A proline lodged within a helix, with two leucines close by, marks this site on a DUF4286 domain-containing protein. Together they offer a nonpolar patch, edged with polar and charged side chains, to the binder, a nanobody.

Target: MTEPRQTHMVFVDIDPEEEAAFDDWYDNTHLPQILACPGWLDARREKCLEGGPRHVAIYTITGPEAYETPEFDAIKGFGPFTDRIRNFRRVRLTNN

Starting nanobody: QVQLVESGGGLVQAGGSLRLSCAASGFTVGDAWMAWFRRAPGKEREFVAAIAWGDGSTFYTDSVKGRFTISRDHAKNTVSLQMNSLRPEDTAVYYCATFRVSDYKRYWGQGTRVTVSA

Modelled complex:
Amino acid sequence: MTEPRQTHMVFVDIDPEEEAAFDDWYDNTHLPQILACPGWLDARREKCLEGGPRHVAIYTITGPEAYETPEFDAIKGFGPFTDRIRNFRRVRLTNN
Amino acid sequence: QVQLVESGGGLVQAGGSLRLSCAASGFTVGDAWMAWFRRAPGKEREFVAAIAWGDGSTFYTDSVKGRFTISRDHAKNTVSLQMNSLRPEDTAVYYCATFRVSDYKRYWGQGTRVTVSA
């Protein structure tokens, strides 16, 4: 009867002059919209200090079905920043 | 100490109305993204409505658009959900939720039960 939770991580870079607007959009628009989608349970953002792209978003999801909803399709991606992000990397993790 | 307390649930006939209220403490409702979710018997919790901090833009799941209205009252530090033209499919436990950018945490109330009879 186990429903394993998964972790979805996104890493991206953006030019420093756009960072304030990107943070505002991500925190105030993108994260809340994602958290309204079925299967997206929690979210936070952190800055990477070493080794990877600077901007990290970390989500708890129910599983791969979370990517397969009309709600997520409508808001996925980077919106007005789509042509401005670089070095996009996605990681998905499960419990041991 | 973020706390959310829902009230206003009950039994109502189809076509009727209810108004749910969520009293917030430990933060100001204008400084957070506030939402209602619901969990029907045997189903997973689903998004119903939200009101954005700042400008107060509202968002609704398609099945409730035109019937439900989310609002907030800064003086009382509450968020409300006006539910009109209720259907049996709206039967669920309704949860108030917040997402605070200051700590990236989502907080939940205990829920209030709404039963809509045919």

All structures here are computed, and every reported effect rests on a model's assessment of the interface, not on measurement. Numbering is sequential along each chain and follows no antibody scheme.

Initially, the binder's CDR3 loop lies across target Asp27, Leu31 and Leu35 and reaches a neighboring strand. CDR1 meets target Pro32, CDR2 meets target Asn28, and framework Phe47 rests on target Ala36. Each design is made from the best so far, called the reference, and its replacements are kept only if it improves on that reference.

The first design changes two CDR3 residues, Phe99 to His and Tyr104 to Arg. The phenylalanine lies against target Leu31 and Leu35, while the tyrosine hydrogen-bonds to target Asp27 and contacts Leu31, Arg44 and Arg45. The predicted effect is strongly unfavorable for binding. No reliable pose emerges. Lost nonpolar contact and a positive charge beside two target arginines are both plausible causes.

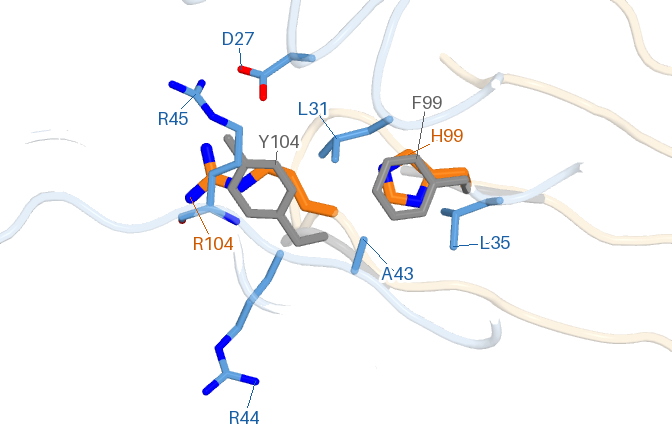
Phe99 to His and Tyr104 to Arg, overlaid on the reference pose near target Leu31, Leu35 and Arg44, with old side chains gray, new ones orange and target residues blue. The close-ups each come from a single predicted structure, whose polar contacts are dashed; the text goes by what most predictions agree on, which may be fewer bonds.

Following Tyr104 to Leu, which removes the ring between target Leu31 and the arginines, the target is expected to be bound far worse than by the reference. The model cannot place the binder with confidence, suggesting that nonpolar character alone is insufficient here.

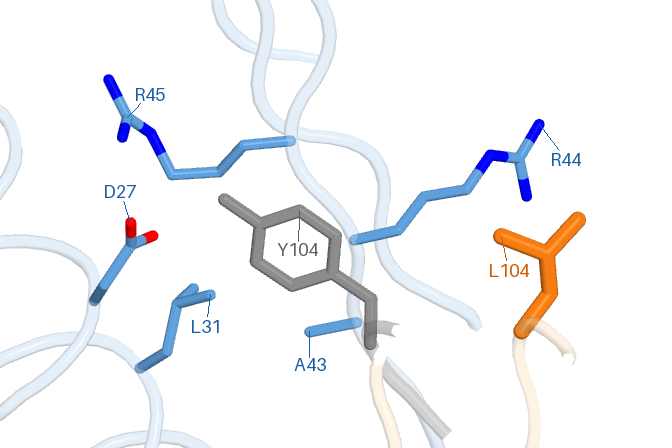
Tyr104 to Leu, overlaid on the reference pose beside target Asp27, Leu31, Arg44 and Arg45.

In CDR2, Trp53 to Pro accompanies Phe59 to Tyr. The tryptophan contacts and hydrogen-bonds to target Asn28, and the phenylalanine grazes target Gln33. Predicted affinity increases, and this design becomes the reference. Pro53 makes no lasting contact and Tyr59 still only grazes the target, so the contacts neither explain the gain nor assign it to either replacement.

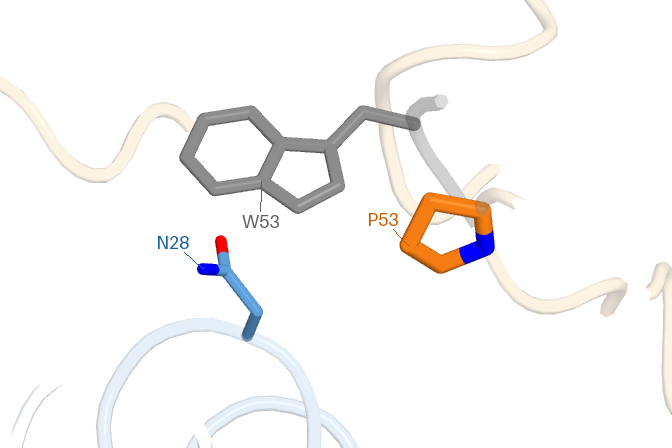
Trp53 to Pro beside target Asn28.

Tyr104 to Trp enlarges the ring that spans target Asp27, Leu31 and the arginines. The computed effect on binding is strongly unfavorable. No dependable complex results, perhaps because the indole fits poorly between helix and strand.

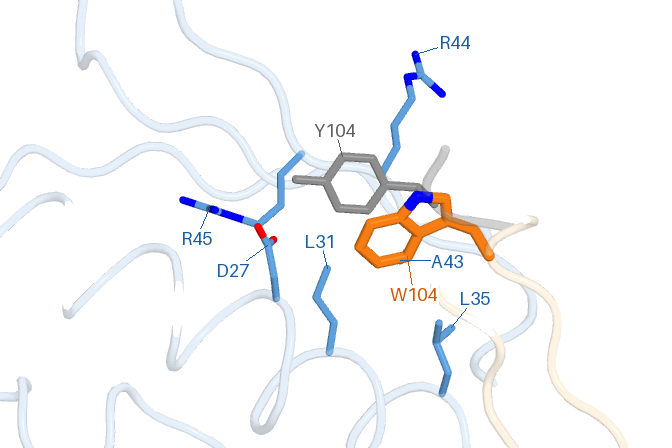
Tyr104 to Trp among target Asp27, Leu31, Arg44 and Arg45.

Phe99 to Tyr and Arg106 to Tyr alter two CDR3 residues touching target Leu35; the arginine also hydrogen-bonds to the target backbone at Leu35 and Leu41. The target is predicted to be bound about as well as by the reference, which stays. Both tyrosines contact target Pro32, with Tyr99 bonding to the backbone of target Asp27 and Tyr106 to that of Pro32. Binder Thr61 gains a hydrogen bond to target Glu71, and binder Lys105 a salt bridge to target Asp42. These gains may merely offset the interactions given up.

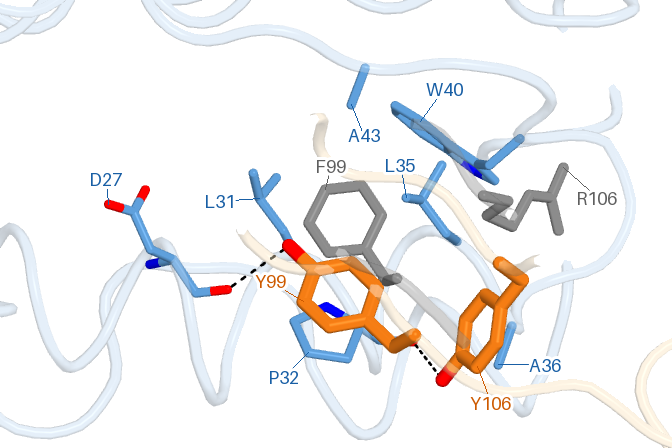
Phe99 to Tyr and Arg106 to Tyr near target Asp27, Pro32 and Leu35.

Trp33 to Phe shrinks the CDR1 ring that covers target Pro32 and hydrogen-bonds to the backbone of target Asn28. Modelled affinity decreases. Phe33 touches target Pro32 and Gln33, while binder Pro53 and Tyr59 settle against target Asn28 and Gln33, respectively. In this setting, the added packing apparently does not repay the loss of the indole and its bond.

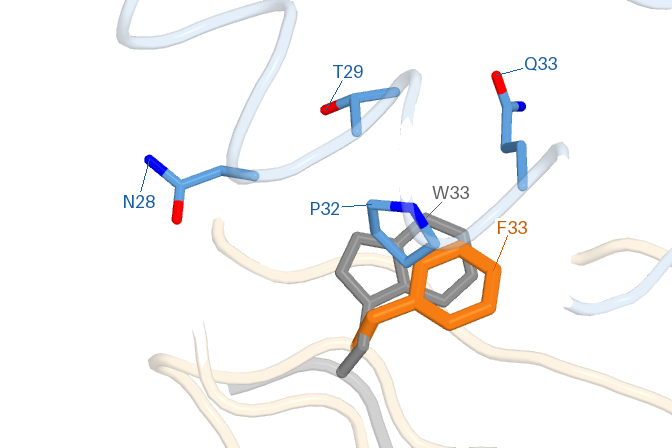
Trp33 to Phe beside target Asn28, Pro32 and Gln33.

Tyr104 to Asn puts a short amide in place of the ring bonded to target Asp27. The replacement is predicted to be highly unfavorable for binding. The binder's position becomes uncertain; asparagine can form hydrogen bonds, but probably lacks the reach and surface of tyrosine.

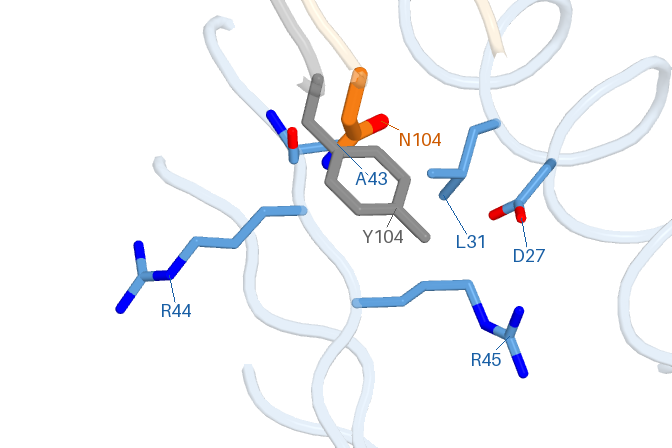
Tyr104 to Asn, overlaid on the reference pose near target Asp27, Leu31 and Arg45.

Following Val101 to Tyr, at a CDR3 position resting on target Asp27, the target is expected to be held far more weakly. No convincing pose is found, possibly because a large ring crowds the helix where valine fits.

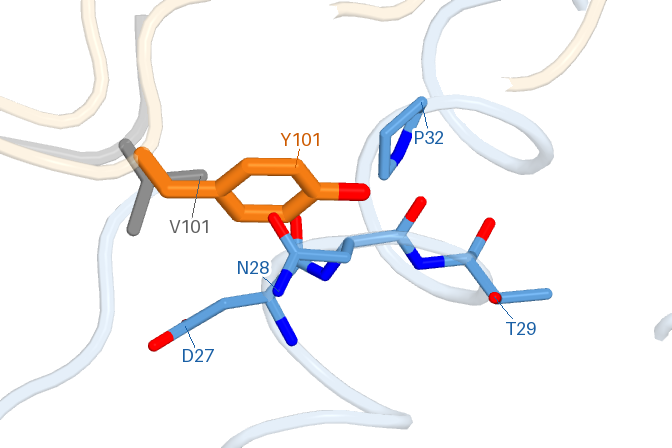
Val101 to Tyr, overlaid on the reference pose near target Asp27, Asn28 and Pro32.

Tyr104 to Lys exchanges the ring lying on target Asp27, Leu31 and the arginines for a flexible, positively charged chain. Computed affinity falls sharply, and the model settles on no clear arrangement. Lysine could in principle pair with the aspartate, but it has no flat face and may be repelled by the arginines.

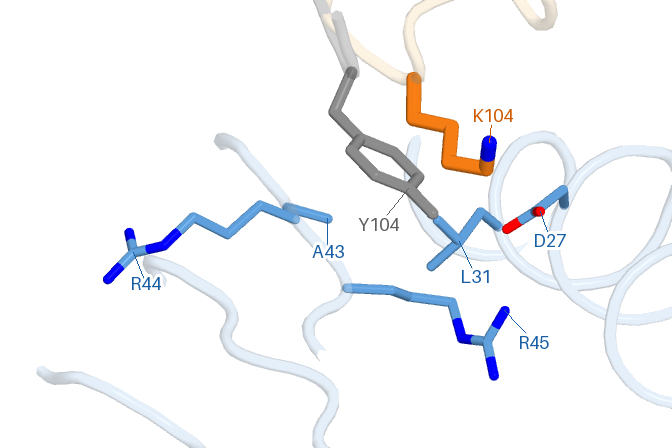
Tyr104 to Lys among target Asp27, Leu31, Arg44 and Arg45.

Arg106 to Leu replaces the side chain that leans on target Leu35 and bonds to the backbone there and at Leu41. The predicted effect is favorable for binding, making this the reference. Leu106 keeps the contact with target Leu35, and framework Phe37 now meets target Ala36. The arginine's hydrogen bonds may have been worth less than the cost of drawing its charge out of water.

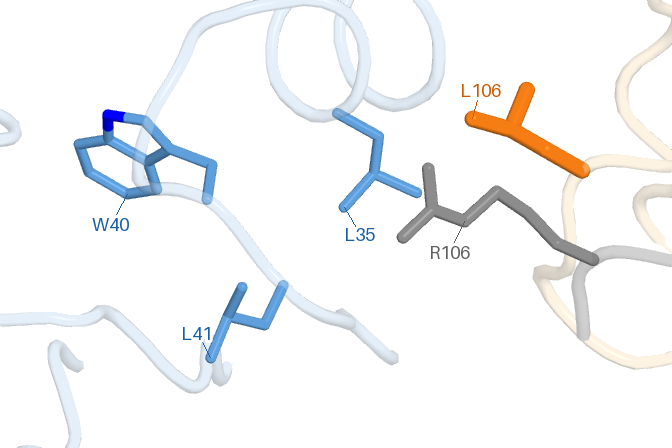
Arg106 to Leu beside target Leu35, Trp40 and Leu41.

With Leu106 to Phe, at that same contact with target Leu35, the target is predicted to be bound less well than by the reference. Phe106 reaches target Pro32 as well as Leu35, and binder Tyr104 adds a contact with target Ala43. These extra contacts do not explain the decline.

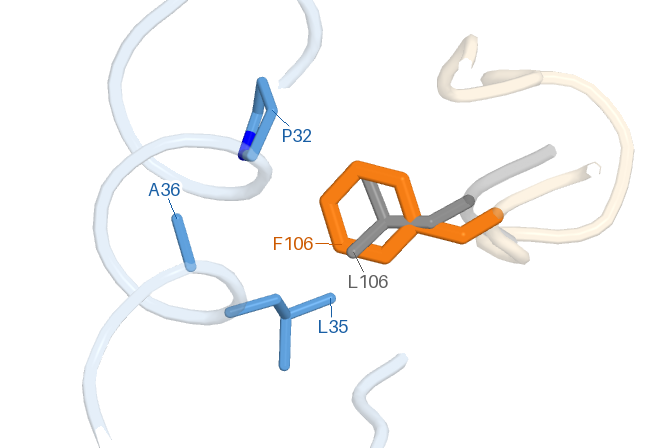
Leu106 to Phe near target Pro32, Leu35 and Ala36.

Trp33 to Tyr is paired with Tyr104 to Trp. In the reference, Trp33 contacts target Pro32, Gln33 and Ala36 and hydrogen-bonds to the glutamine, while Tyr104 bridges helix and strand. Predicted affinity decreases steeply. Tyr33 touches target Asn28 and Pro32, and Trp104 packs broadly but lacks the bond to target Asp27. Given its earlier result alone, Trp104 may account for much of the loss.

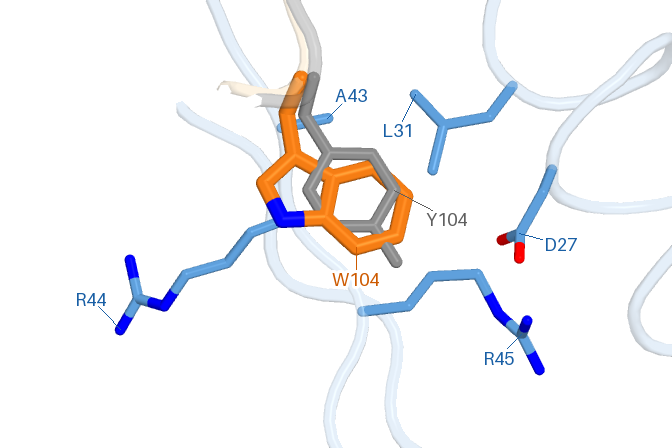
Tyr104 to Trp among target Asp27, Leu31, Ala43, Arg44 and Arg45.

Tyr59 to Glu alters a contact with target Thr29 and Gln33, and Phe99 to Leu one with target Leu31, Pro32 and Leu35. Their joint computed effect is strongly unfavorable for binding. No trustworthy pose remains, and either lost ring, or the new charge, could be responsible.

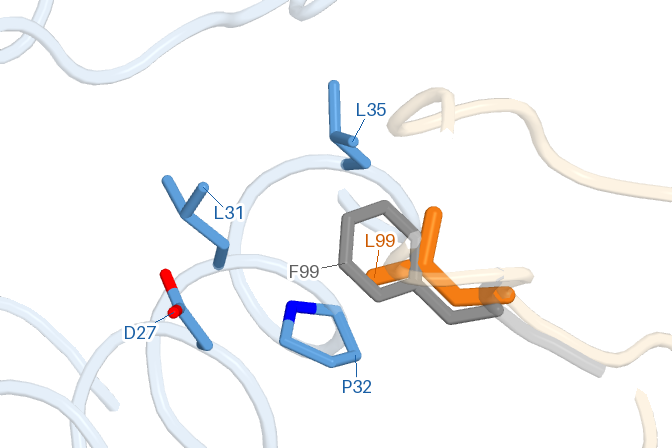
Phe99 to Leu beside target Leu31, Pro32 and Leu35.

Phe99 to Tyr, on its own, adds a hydroxyl to the ring facing target Leu31, Pro32 and Leu35. The target is expected to be bound much worse than by the reference. Tyr99 retains those contacts and bonds to the backbone of target Asp27, while binder Trp33 trades packing on target Gln33 for a bond to the backbone of Asn28. Burying the hydroxyl may be costly, although the neutral result alongside Tyr106 suggests that neighbors can compensate.

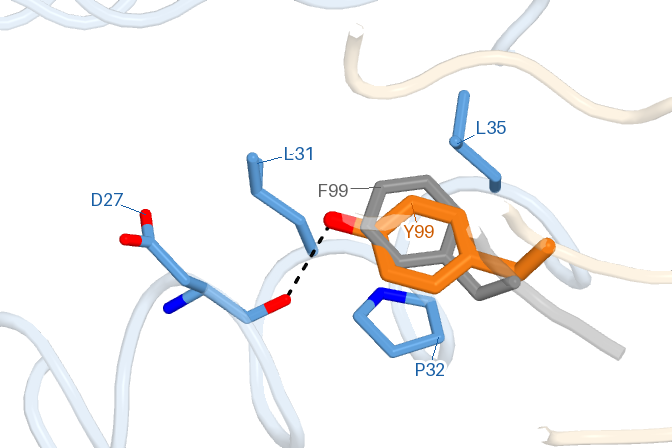
Phe99 to Tyr near target Asp27, Leu31, Pro32 and Leu35.

Trp33 to Phe is combined with Leu106 to Phe, replacing the indole on target Pro32, Gln33 and Ala36 and the leucine on target Leu35. Modelled affinity increases, and the design becomes the reference. Both new rings touch target Pro32, with Phe33 also on Gln33 and Phe106 on Leu35. Binder Lys105 forms a salt bridge with target Asp42, and binder Tyr104 gains target Ala43 but loses its bond to Asp27. Each replacement is unfavorable alone, Phe33 having been tried alongside Arg106, so the two seem to cooperate. Perhaps the smaller ring at 33 makes room for the larger at 106.

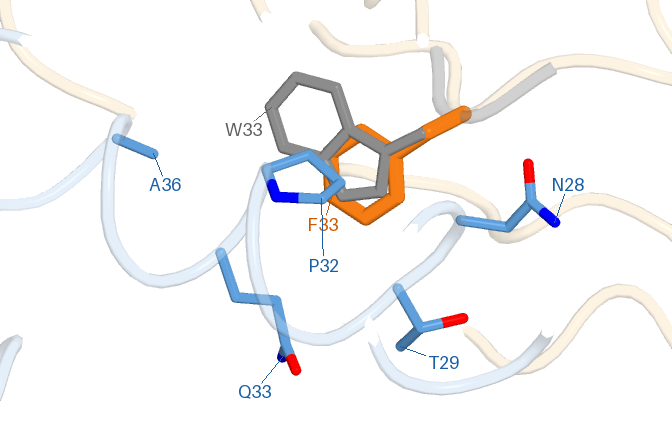
Trp33 to Phe near target Pro32, Gln33 and Ala36.

Phe33 to Asp substitutes a carboxylate for the ring on target Pro32 and Gln33. The predicted effect on binding is very unfavorable. The binder has no well-defined placement, probably because a small charged group covers proline poorly.

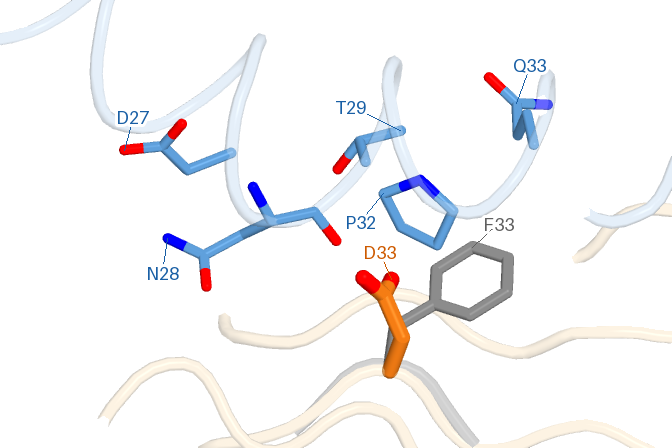
Phe33 to Asp, overlaid on the reference pose beside target Pro32 and Gln33.

Tyr59 to Ser and Phe99 to Val shorten the side chains on target Gln33 and on the leucine and proline patch, respectively. The target is predicted to be bound far more weakly than by the reference. No credible complex forms in the model. Lost packing is a likely cause, though it cannot be apportioned between the two.

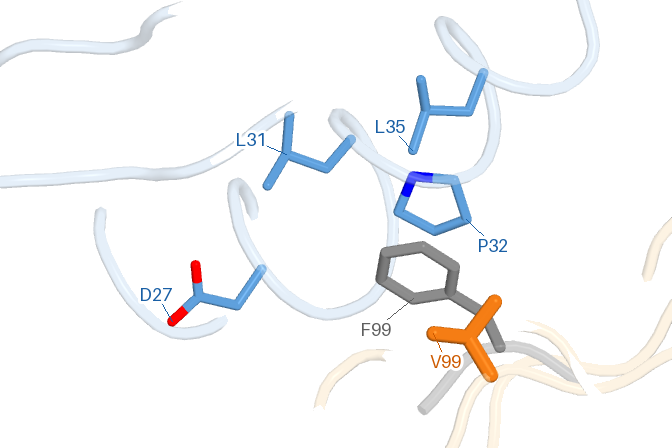
Phe99 to Val, overlaid on the reference pose near target Leu31, Pro32 and Leu35.

The best design overall carries Trp33 to Phe, Trp53 to Pro, Phe59 to Tyr and Arg106 to Phe. Its predicted binding is far better than that of the start, and its interface is modelled with moderate confidence.

Final nanobody: QVQLVESGGGLVQAGGSLRLSCAASGFTVGDAFMAWFRRAPGKEREFVAAIAPGDGSTYYTDSVKGRFTISRDHAKNTVSLQMNSLRPEDTAVYYCATFRVSDYKFYWGQGTRVTVSA

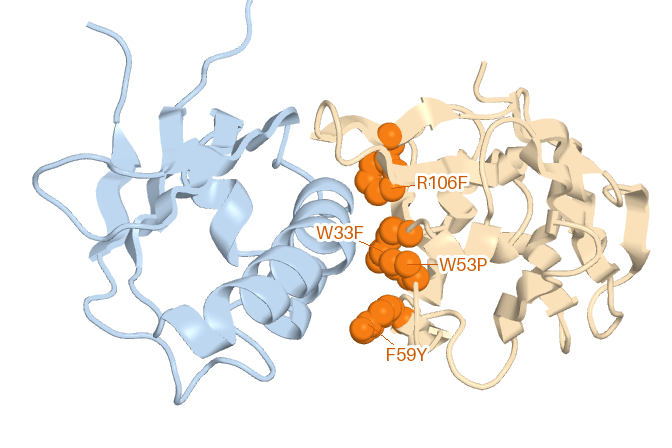
The whole final complex, with the target pale blue, the binder pale orange and side chains that differ from the start as orange spheres.

The predictions favor a binder that surrounds target Leu31, Pro32 and Leu35 with well-matched nonpolar rings: phenylalanine at 99, and phenylalanines at 33 and 106 as a pair. Between helix and strand they favor Tyr104 over every alternative tried, probably for its shape, since its hydrogen bond is absent from the best design. At the rim they favor compact Val101 and the combination of Pro53 with Tyr59, while framework Phe37 and Phe47 cover target Ala36 and binder Lys105 pairs with target Asp42. They disfavor the charges tried at binder positions 33 and 104, extra bulk at 101 or 104, and removing the rings at 59 and 99 together. Added contacts or hydrogen bonds alone do not ensure better predicted binding.